Scientist: The surface this antibody Fv covers is a mostly helical patch of Sporulation initiation phosphotransferase F from Verrucomicrobiota, where phenylalanines lie beside charged side chains.

The target sequence is: MPRPLILTIDDSKALRLFIAKALANFQCDTDEASNGFNAFFAIERARPDLILLDVLMPVMEGWETLRRLKAAPELADIPVIMLTSPADRPLIAELLTMGAAGTVMKPFNEAALLEAIKPVLKLKPAKR

The starting binder is: VH: QVQLQESGPGLVKPSETLSLTCTVSGFTSSLTLFHWVRQAPGKGLEWLGVINGDGLSKYNTPFTSRLTISVDTSKNQFSLKLSSVTAADTAVYYCARMRRGALDHWGQGTLVTVSS VL: EIVLTQSPDFQSVTPKEKVTITCRASQSVNKYLHWYQQKPDQSPKLLIKHASTLVSGIPSRFSGSGSGTDFTLTINSLEAEDAATYYCQQSQDDPVTFGQGTKLEIK

Predicted starting complex, target first:
Amino acid sequence: MPRPLILTIDDSKALRLFIAKALANFQCDTDEASNGFNAFFAIERARPDLILLDVLMPVMEGWETLRRLKAAPELADIPVIMLTSPADRPLIAELLTMGAAGTVMKPFNEAALLEAIKPVLKLKPAKR
Amino acid sequence: QVQLQESGPGLVKPSETLSLTCTVSGFTSSLTLFHWVRQAPGKGLEWLGVINGDGLSKYNTPFTSRLTISVDTSKNQFSLKLSSVTAADTAVYYCARMRRGALDHWGQGTLVTVSS
Amino acid sequence: EIVLTQSPDFQSVTPKEKVTITCRASQSVNKYLHWYQQKPDQSPKLLIKHASTLVSGIPSRFSGSGSGTDFTLTINSLEAEDAATYYCQQSQDDPVTFGQGTKLEIK
Repeated sequence: MPRPLILTIDDSKALRLFIAKALANFQCDTDEASNGFNAFFAIERARPDLILLDVLMPVMEGWETLRRLKAAPELADIPVIMLTSPADRPLIAELLTMGAAGTVMKPFNEAALLEAIKPVLKLKPAKR
Repeated sequence: QVQLQESGPGLVKPSETLSLTCTVSGFTSSLTLFHWVRQAPGKGLEWLGVINGDGLSKYNTPFTSRLTISVDTSKNQFSLKLSSVTAADTAVYYCARMRRGALDHWGQGTLVTVSS
Repeated sequence: EIVLTQSPDFQSVTPKEKVTITCRASQSVNKYLHWYQQKPDQSPKLLIKHASTLVSGIPSRFSGSGSGTDFTLTINSLEAEDAATYYCQQSQDDPVTFGQGTKLEIK
């Protein structure tokens, strides 16, 4: 049975570590990228089942990354959850129209992250 | 099924621009990564840079001031321009496709000699 | 960038022997390490992807192992056509990097 792969794209190492630690409680693999170019490099080497994508990087880069993901037929069906801040609130409707599967507002705890993931990816708890 | 072919002049004068084209046959997507790699006579493989069908590119650091990689999706081609060449740029130049991180298809390579 | 160091640089080998080539990465590349064979005047040819997955059409005498920083390419029962230079390559992080190469010659 394949383990789902979750890719986190965010320029904050602390946030990527927090997310990886929260997801370690589940039967899934994680990967990370610090910017939009590294995201496509990571996707090419191992296709994720879910992408967590920061808008807080230069706004155009996160928005541009989402646009490129959804424009590519091979990748368009990968659910993308945007990691947003209050400053991104005016963009949320546009991000959803572009095909984001959801959003989670920073700062978030583990429970909020998992609630955002639940509609788009089934995660089994880690054994013991 | 995917095939790559390098083309371009085999002789370039010092200080001029080396220009090569890689023609890709077979199915490709806008996200497929294509690389340029070169090999000086008797030496190892040197990565130059990468591009996808959307023009997203990255260059190896020593080459960032001299190297341009571009794509023409209407012709299924991507190209290399290396300016201000010297004898140190004499090499066999390869284009290669990346899939899942591995370079699974390579062109046959083209020797470019930089000489007066 | 991630430096890949191969060992040995050169090895003279006898047909039918087992050959081992190593690749050490300066930091973890997980399993994103690939092996290539290059014969004289030819393009590199992918042998092993993701540390241990044999590419279709490659003879089963080739195998790969390792993860993280330490990787091995093994040729069981070397054949004369295996005389070539072998390279490792990582795709964990940009820029893409290659090992310096290991040249195998037949005694």

I'll use HC and LC for the binder's heavy and light chains, numbered sequentially rather than by an antibody scheme. How do they sit?

Colleague: All structures and binding changes here are computed, with no measurement to confirm them. Both chains surround target F37 and F41, while the backbone of HC CDR3 hydrogen-bonds to target E44 and that of LC CDR3 to target R45. Each design is built on the best so far, the incumbent, and compared with it.

Scientist: What does HC L56F, in CDR2, do?

Colleague: It is predicted to weaken binding. The leucine lies against target F37 and F40. A rigid ring may fit there less easily, but the variant has no reliable structure to show it.

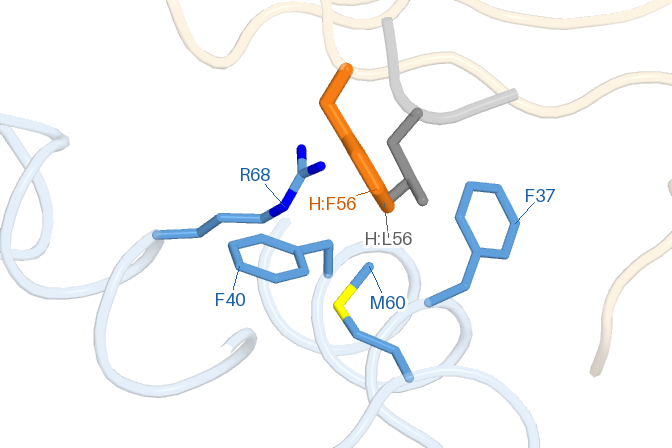
HC L56F with target F37, F40, M60 and R68, showing the old side chain in gray, the new in orange and target residues in blue. Each close-up shows one of several predicted models, with close polar atoms joined by dashes; a bond that most other predictions lack is treated as absent in the text.

Scientist: And HC R100S, in CDR3?

Colleague: The modelled interaction gets weaker. The arginine bonds to target E44 through its backbone, which serine also has, so that contact alone doesn't explain the loss. Serine's placement is uncertain.

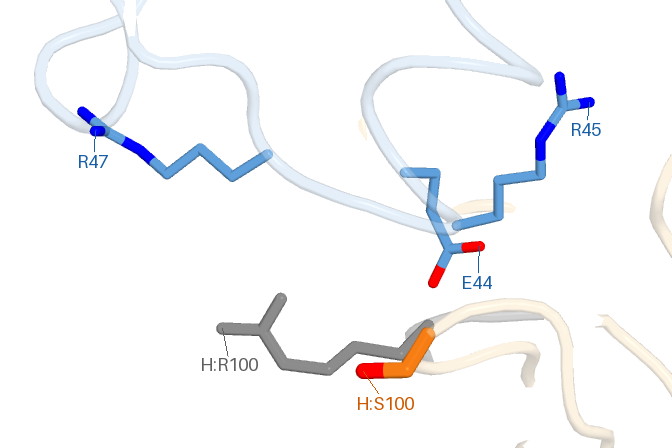
HC R100S beside target E44, R45 and R47.

Scientist: What about HC L31W in CDR1 with LC Q92D in CDR3?

Colleague: That design comes out far behind in the prediction. HC L31 rests against target loop residues A72 and L75, and the LC Q92 backbone bonds to target R45. Tryptophan could crowd the loop, but the new arrangement is unresolved and either replacement could be responsible.

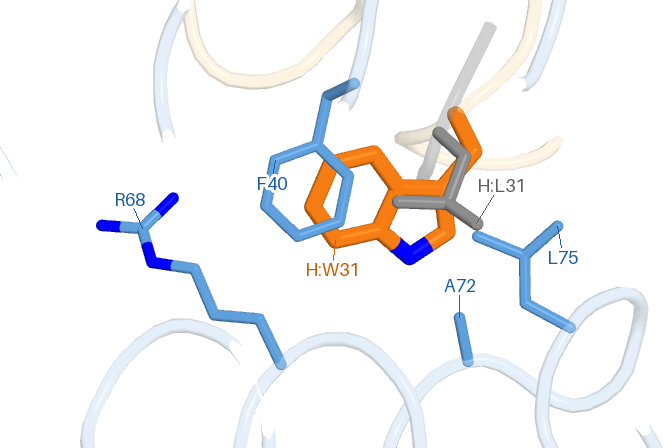
HC L31W among target F40, R68, A72 and L75.

Scientist: Suppose HC R100K is paired with LC Q92R?

Colleague: It is expected to be a much weaker binder. The original residues make backbone bonds to target E44 and R45, respectively. Lysine preserves the HC charge, while the new LC arginine might repel target R45, though no dependable model supports that inference.

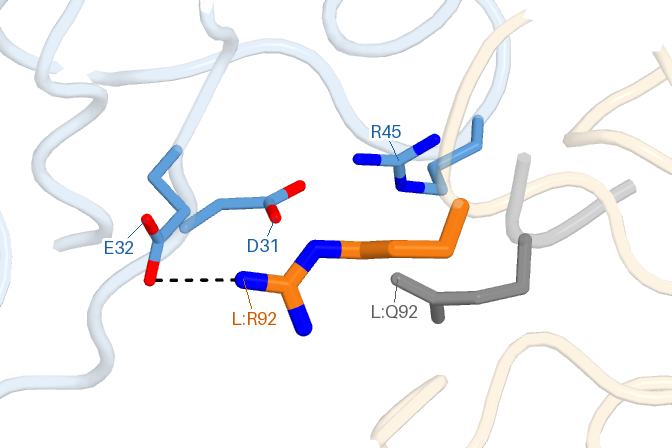
LC Q92R with target D31, E32 and R45.

Scientist: How does HC R100Y fare alone?

Colleague: It is predicted to weaken binding greatly, and the fate of the backbone bond to target E44 is unclear. Since serine and tyrosine both lose, as does the design containing lysine, arginine itself may help through its shape or by supporting the loop.

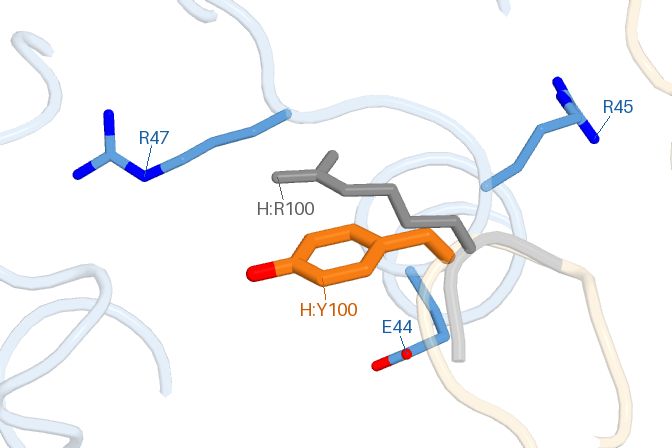
HC R100Y near target E44, R45 and R47.

Scientist: What happens with LC H50Q in CDR2 and LC V96S in CDR3?

Colleague: The pair comes out behind in the prediction. The histidine has no consistent target contact, whereas the valine meets target F41. Serine would offer that ring less nonpolar surface, a plausible cost, but the complex is uncertain and the effects can't be separated.

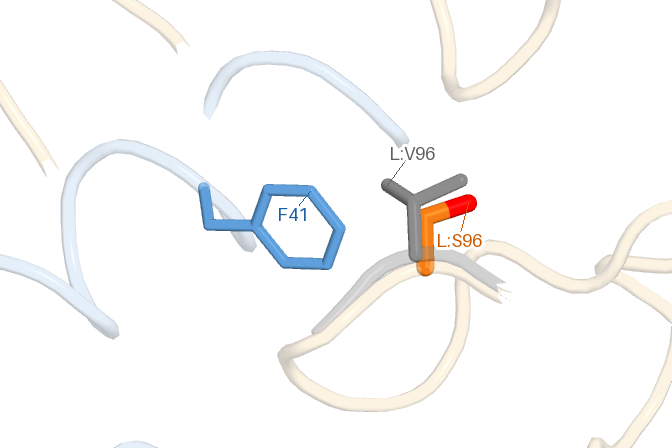
LC V96S by target F41, with the variant overlaid on the earlier design's pose.

Scientist: And HC S29D in CDR1 with HC S57N in CDR2?

Colleague: Modelled binding gets weaker. HC S29 hydrogen-bonds to target E74, while HC S57 only grazes target F37. Aspartate would put like charges together at target E74, although without a trustworthy structure that explanation stays tentative.

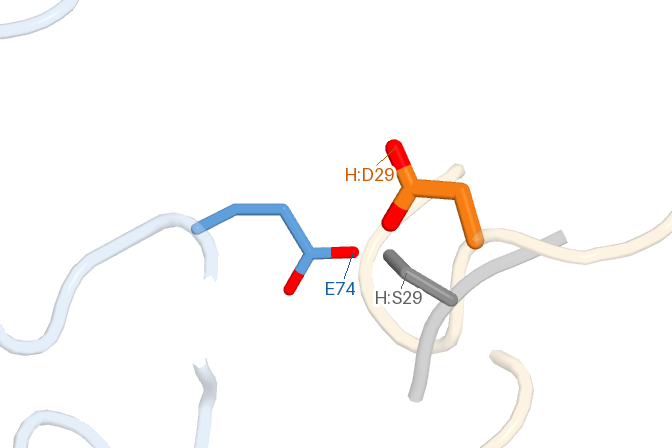
HC S29D next to target E74.

Scientist: What if HC S29Y accompanies HC R100Y?

Colleague: That is expected to bind far more weakly. Neither tyrosine can be placed reliably, so the original bonds to target E74 and E44 may or may not survive. HC R100Y is already costly alone, so this says little about HC S29Y.

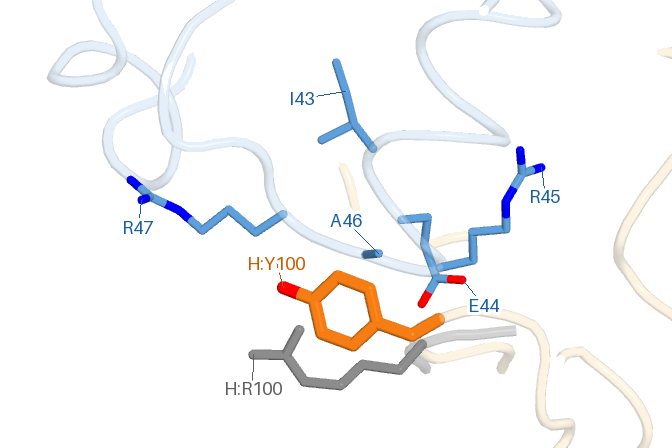
HC R100Y with target I43 through R47, with the variant overlaid on the earlier design's pose.

Scientist: What does LC D94S do in CDR3?

Colleague: It is predicted to strengthen binding greatly, and this design becomes the incumbent. The aspartate simply lies against target F37. Serine keeps that contact and hydrogen-bonds to target N38 through both backbone and side chain. A small, neutral hydroxyl probably suits this spot between a ring and an amide better than a charge does.

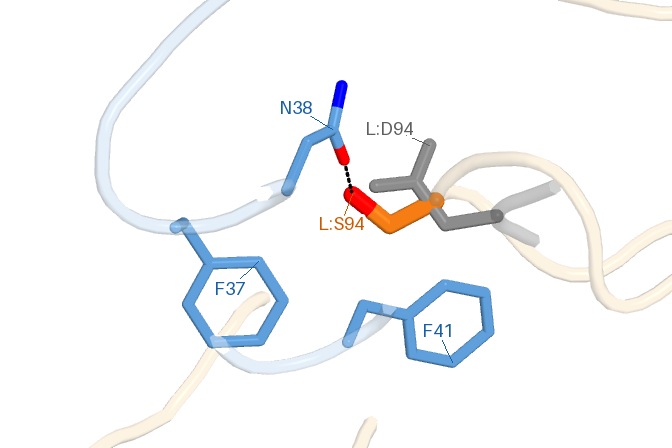
LC D94S with target F37, N38 and F41.

Scientist: From there, how about HC V50F in CDR2 with LC S94A?

Colleague: The modelled interaction weakens. Both positions trade contact with target F37 for target F41, and the bonds from LC 94 to target N38 disappear. Alanine's lack of a hydroxyl may matter, but so may the added bulk at HC 50.

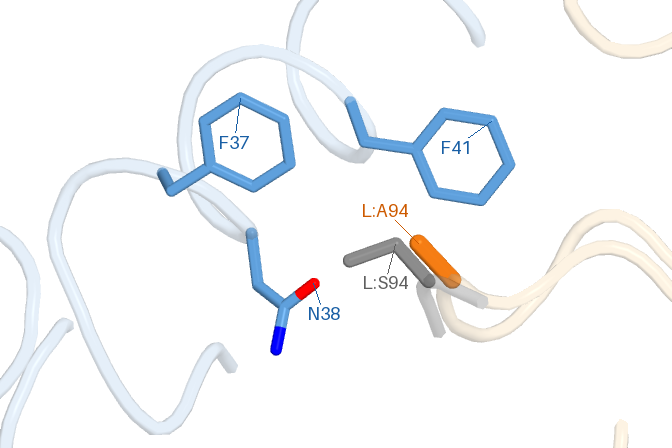
LC S94A beside target F37, N38 and F41.

Scientist: And HC L33S, in CDR1?

Colleague: It falls far behind in the prediction. Leucine sits against target F41 and E44, while serine makes no lasting contact. A salt bridge appears between HC D54 and target R68, but apparently can't make up for the lost nonpolar packing.

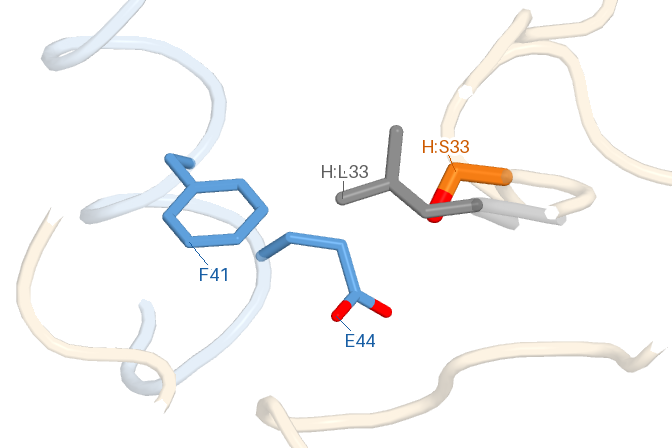
HC L33S with target F41 and E44.

Scientist: What comes of HC D54M in CDR2 plus LC P95K in CDR3?

Colleague: The modelled interaction gets stronger, and both replacements join LC S94 in the incumbent. Neither original residue steadily touches the target, nor does the lysine. Methionine, however, reaches target F40 and R68, where its flexible, nonpolar chain could suit the ring and the arginine's hydrocarbon stem. HC L31 also gains contact with target F40, and LC S94 with target F41. Removing the proline might adjust the LC loop, so the credit belongs to the pair.

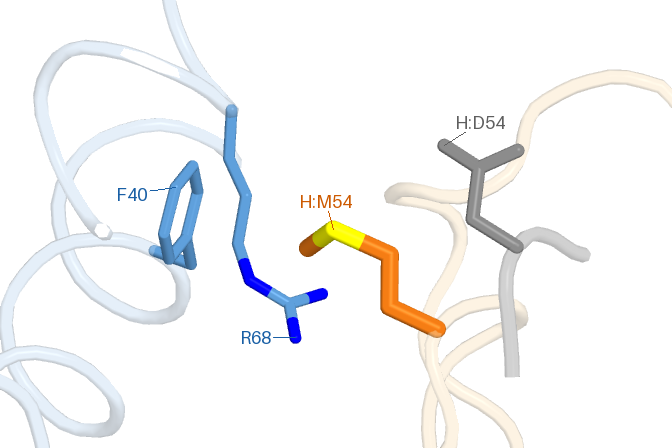
HC D54M with target F40 and R68.

Scientist: How do HC L33H and the CDR3 replacement LC S91D fare together?

Colleague: They are predicted to weaken binding sharply. Histidine retains leucine's contacts with target F41 and E44. LC S91 touches target F41 and bonds to target R45 through its backbone, but aspartate only brushes that arginine, and the LC Q92 bond to it goes too. HC M98 loses target F41, while HC V50 shifts onto that ring from target F37. A new bond from HC K58 to target N38 seemingly doesn't offset the disruption.

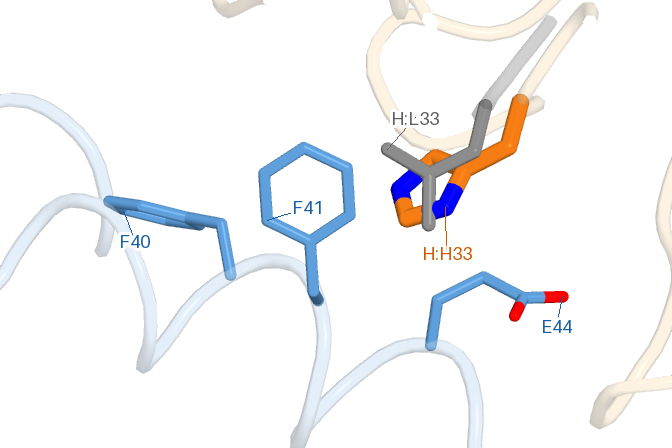
HC L33H among target F40, F41 and E44.

Scientist: What about HC S57V with LC S94L?

Colleague: That is expected to be a far weaker binder. HC 57 skims target F37 either way. Leucine at LC 94 still meets target F37 and F41 but loses the bond to target N38, and HC L31, V50 and M98 lose contacts too. This again suggests a small polar residue suits LC 94, though leucine's effect isn't isolated.

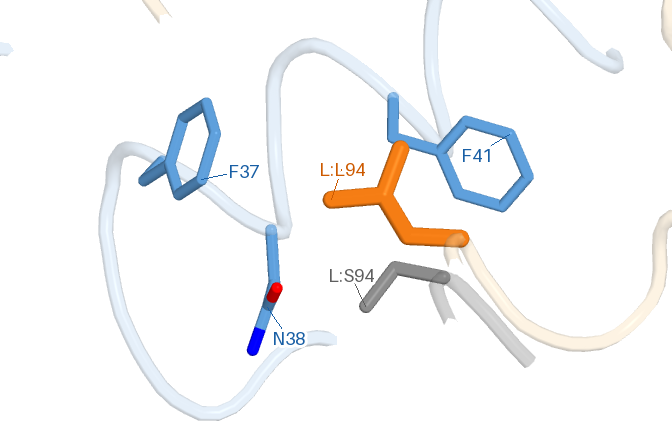
LC S94L near target F37, N38 and F41.

Scientist: And HC L33Y with LC Q92E?

Colleague: The design comes out behind in the prediction. Tyrosine keeps leucine's partners, adds target F40 and hydrogen-bonds to the backbone of target F41. Glutamate keeps the backbone bond to target R45 and adds a salt bridge. Meanwhile HC L31 shifts from target E74 to I43 and E44, HC V50 loses target F37, and LC V96 loses target F41. The contacts don't readily explain the result; burying polar groups may cost more than their bonds return.

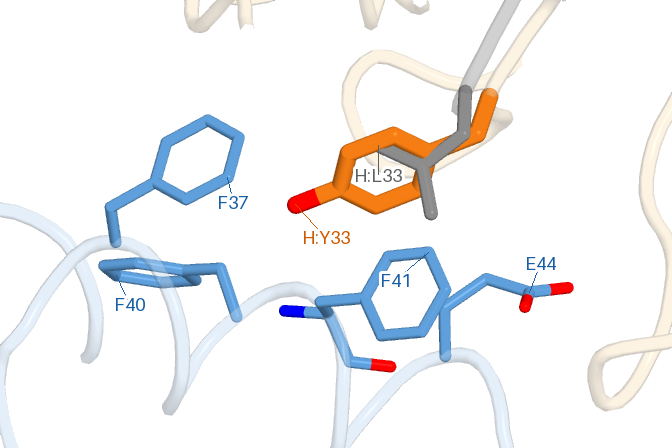
HC L33Y with target F37, F40, F41 and E44.

Scientist: What does HC L33F do alongside HC R99K in CDR3?

Colleague: The pair is predicted to strengthen binding, so both enter the incumbent. Phenylalanine keeps target F41 and E44 and extends to target F37 and F40, although HC V50 and LC V96 again lose their ring contacts. HC 99 only grazes target E44 before and after. Fitting a nonpolar ring into the aromatic cluster is a plausible explanation, but neither replacement appears alone.

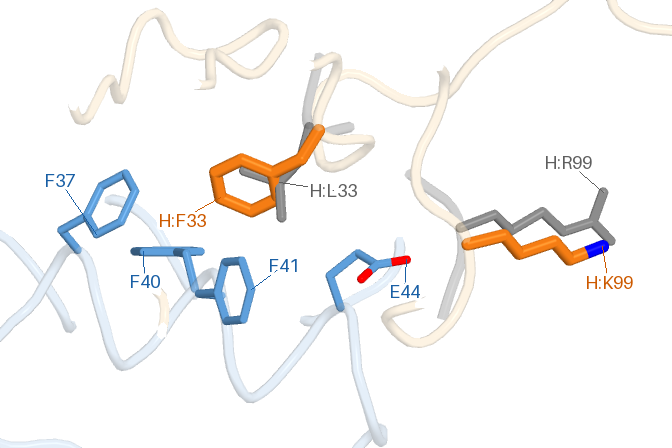
HC L33F and HC R99K with target F37, F40, F41 and E44.

Scientist: How about LC Y32F in CDR1 with LC S91N?

Colleague: The modelled interaction gets much weaker. Either ring at LC 32 lies against target R45. Asparagine at LC 91 loses target F41 and the backbone bond to target R45, leaving just a glancing touch. HC F33 also loses target F37, though HC V50 gains target F41 and HC M98 gains target E44. Together with the aspartate design, this hints at limited room at LC 91, but both carry another replacement.

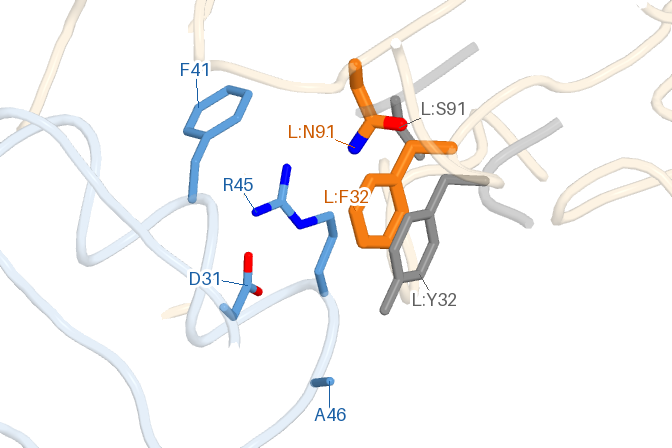
LC Y32F and LC S91N with target D31, F41, R45 and A46.

Scientist: Which design is best overall?

Colleague: The one carrying HC L33F, D54M and R99K with LC D94S and P95K. It is expected to be a much stronger binder than the start, and its interface is modelled with confidence.

Its sequence is: VH: QVQLQESGPGLVKPSETLSLTCTVSGFTSSLTFFHWVRQAPGKGLEWLGVINGMGLSKYNTPFTSRLTISVDTSKNQFSLKLSSVTAADTAVYYCARMKRGALDHWGQGTLVTVSS VL: EIVLTQSPDFQSVTPKEKVTITCRASQSVNKYLHWYQQKPDQSPKLLIKHASTLVSGIPSRFSGSGSGTDFTLTINSLEAEDAATYYCQQSQDSKVTFGQGTKLEIK

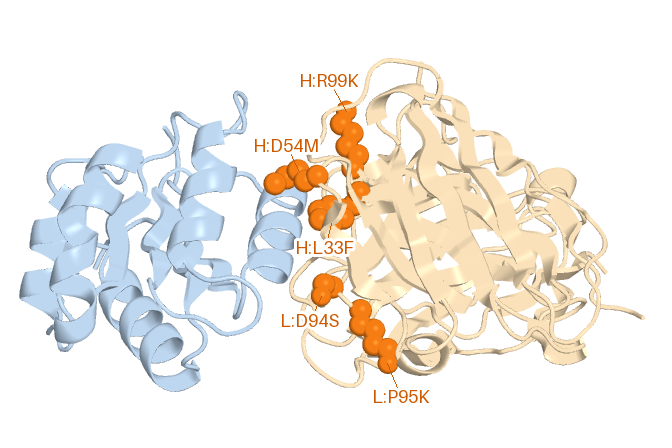
The whole final complex, with the target pale blue, the binder pale orange and side chains that differ from the start as orange spheres.

Scientist: So what does this target want from a binder?

Colleague: The predictions favor nonpolar cover over target F37, F40 and F41: phenylalanine at HC 33, methionine at HC 54, and the retained leucines at HC 31 and 56. They favor small hydroxyl side chains nearby, most clearly LC S94 facing target N38, and more tentatively HC S29 facing target E74.

They also favor preserving the backbone bonds from HC R100 and G101 to target E44, and from LC S91 and Q92 to target R45. The clearest things to avoid are serine at HC 33, phenylalanine at HC 56, aspartate at LC 94 and giving up arginine at HC 100. Paired replacements also caution against enlarging LC 91 or putting a charge at LC 92, even one that forms a salt bridge.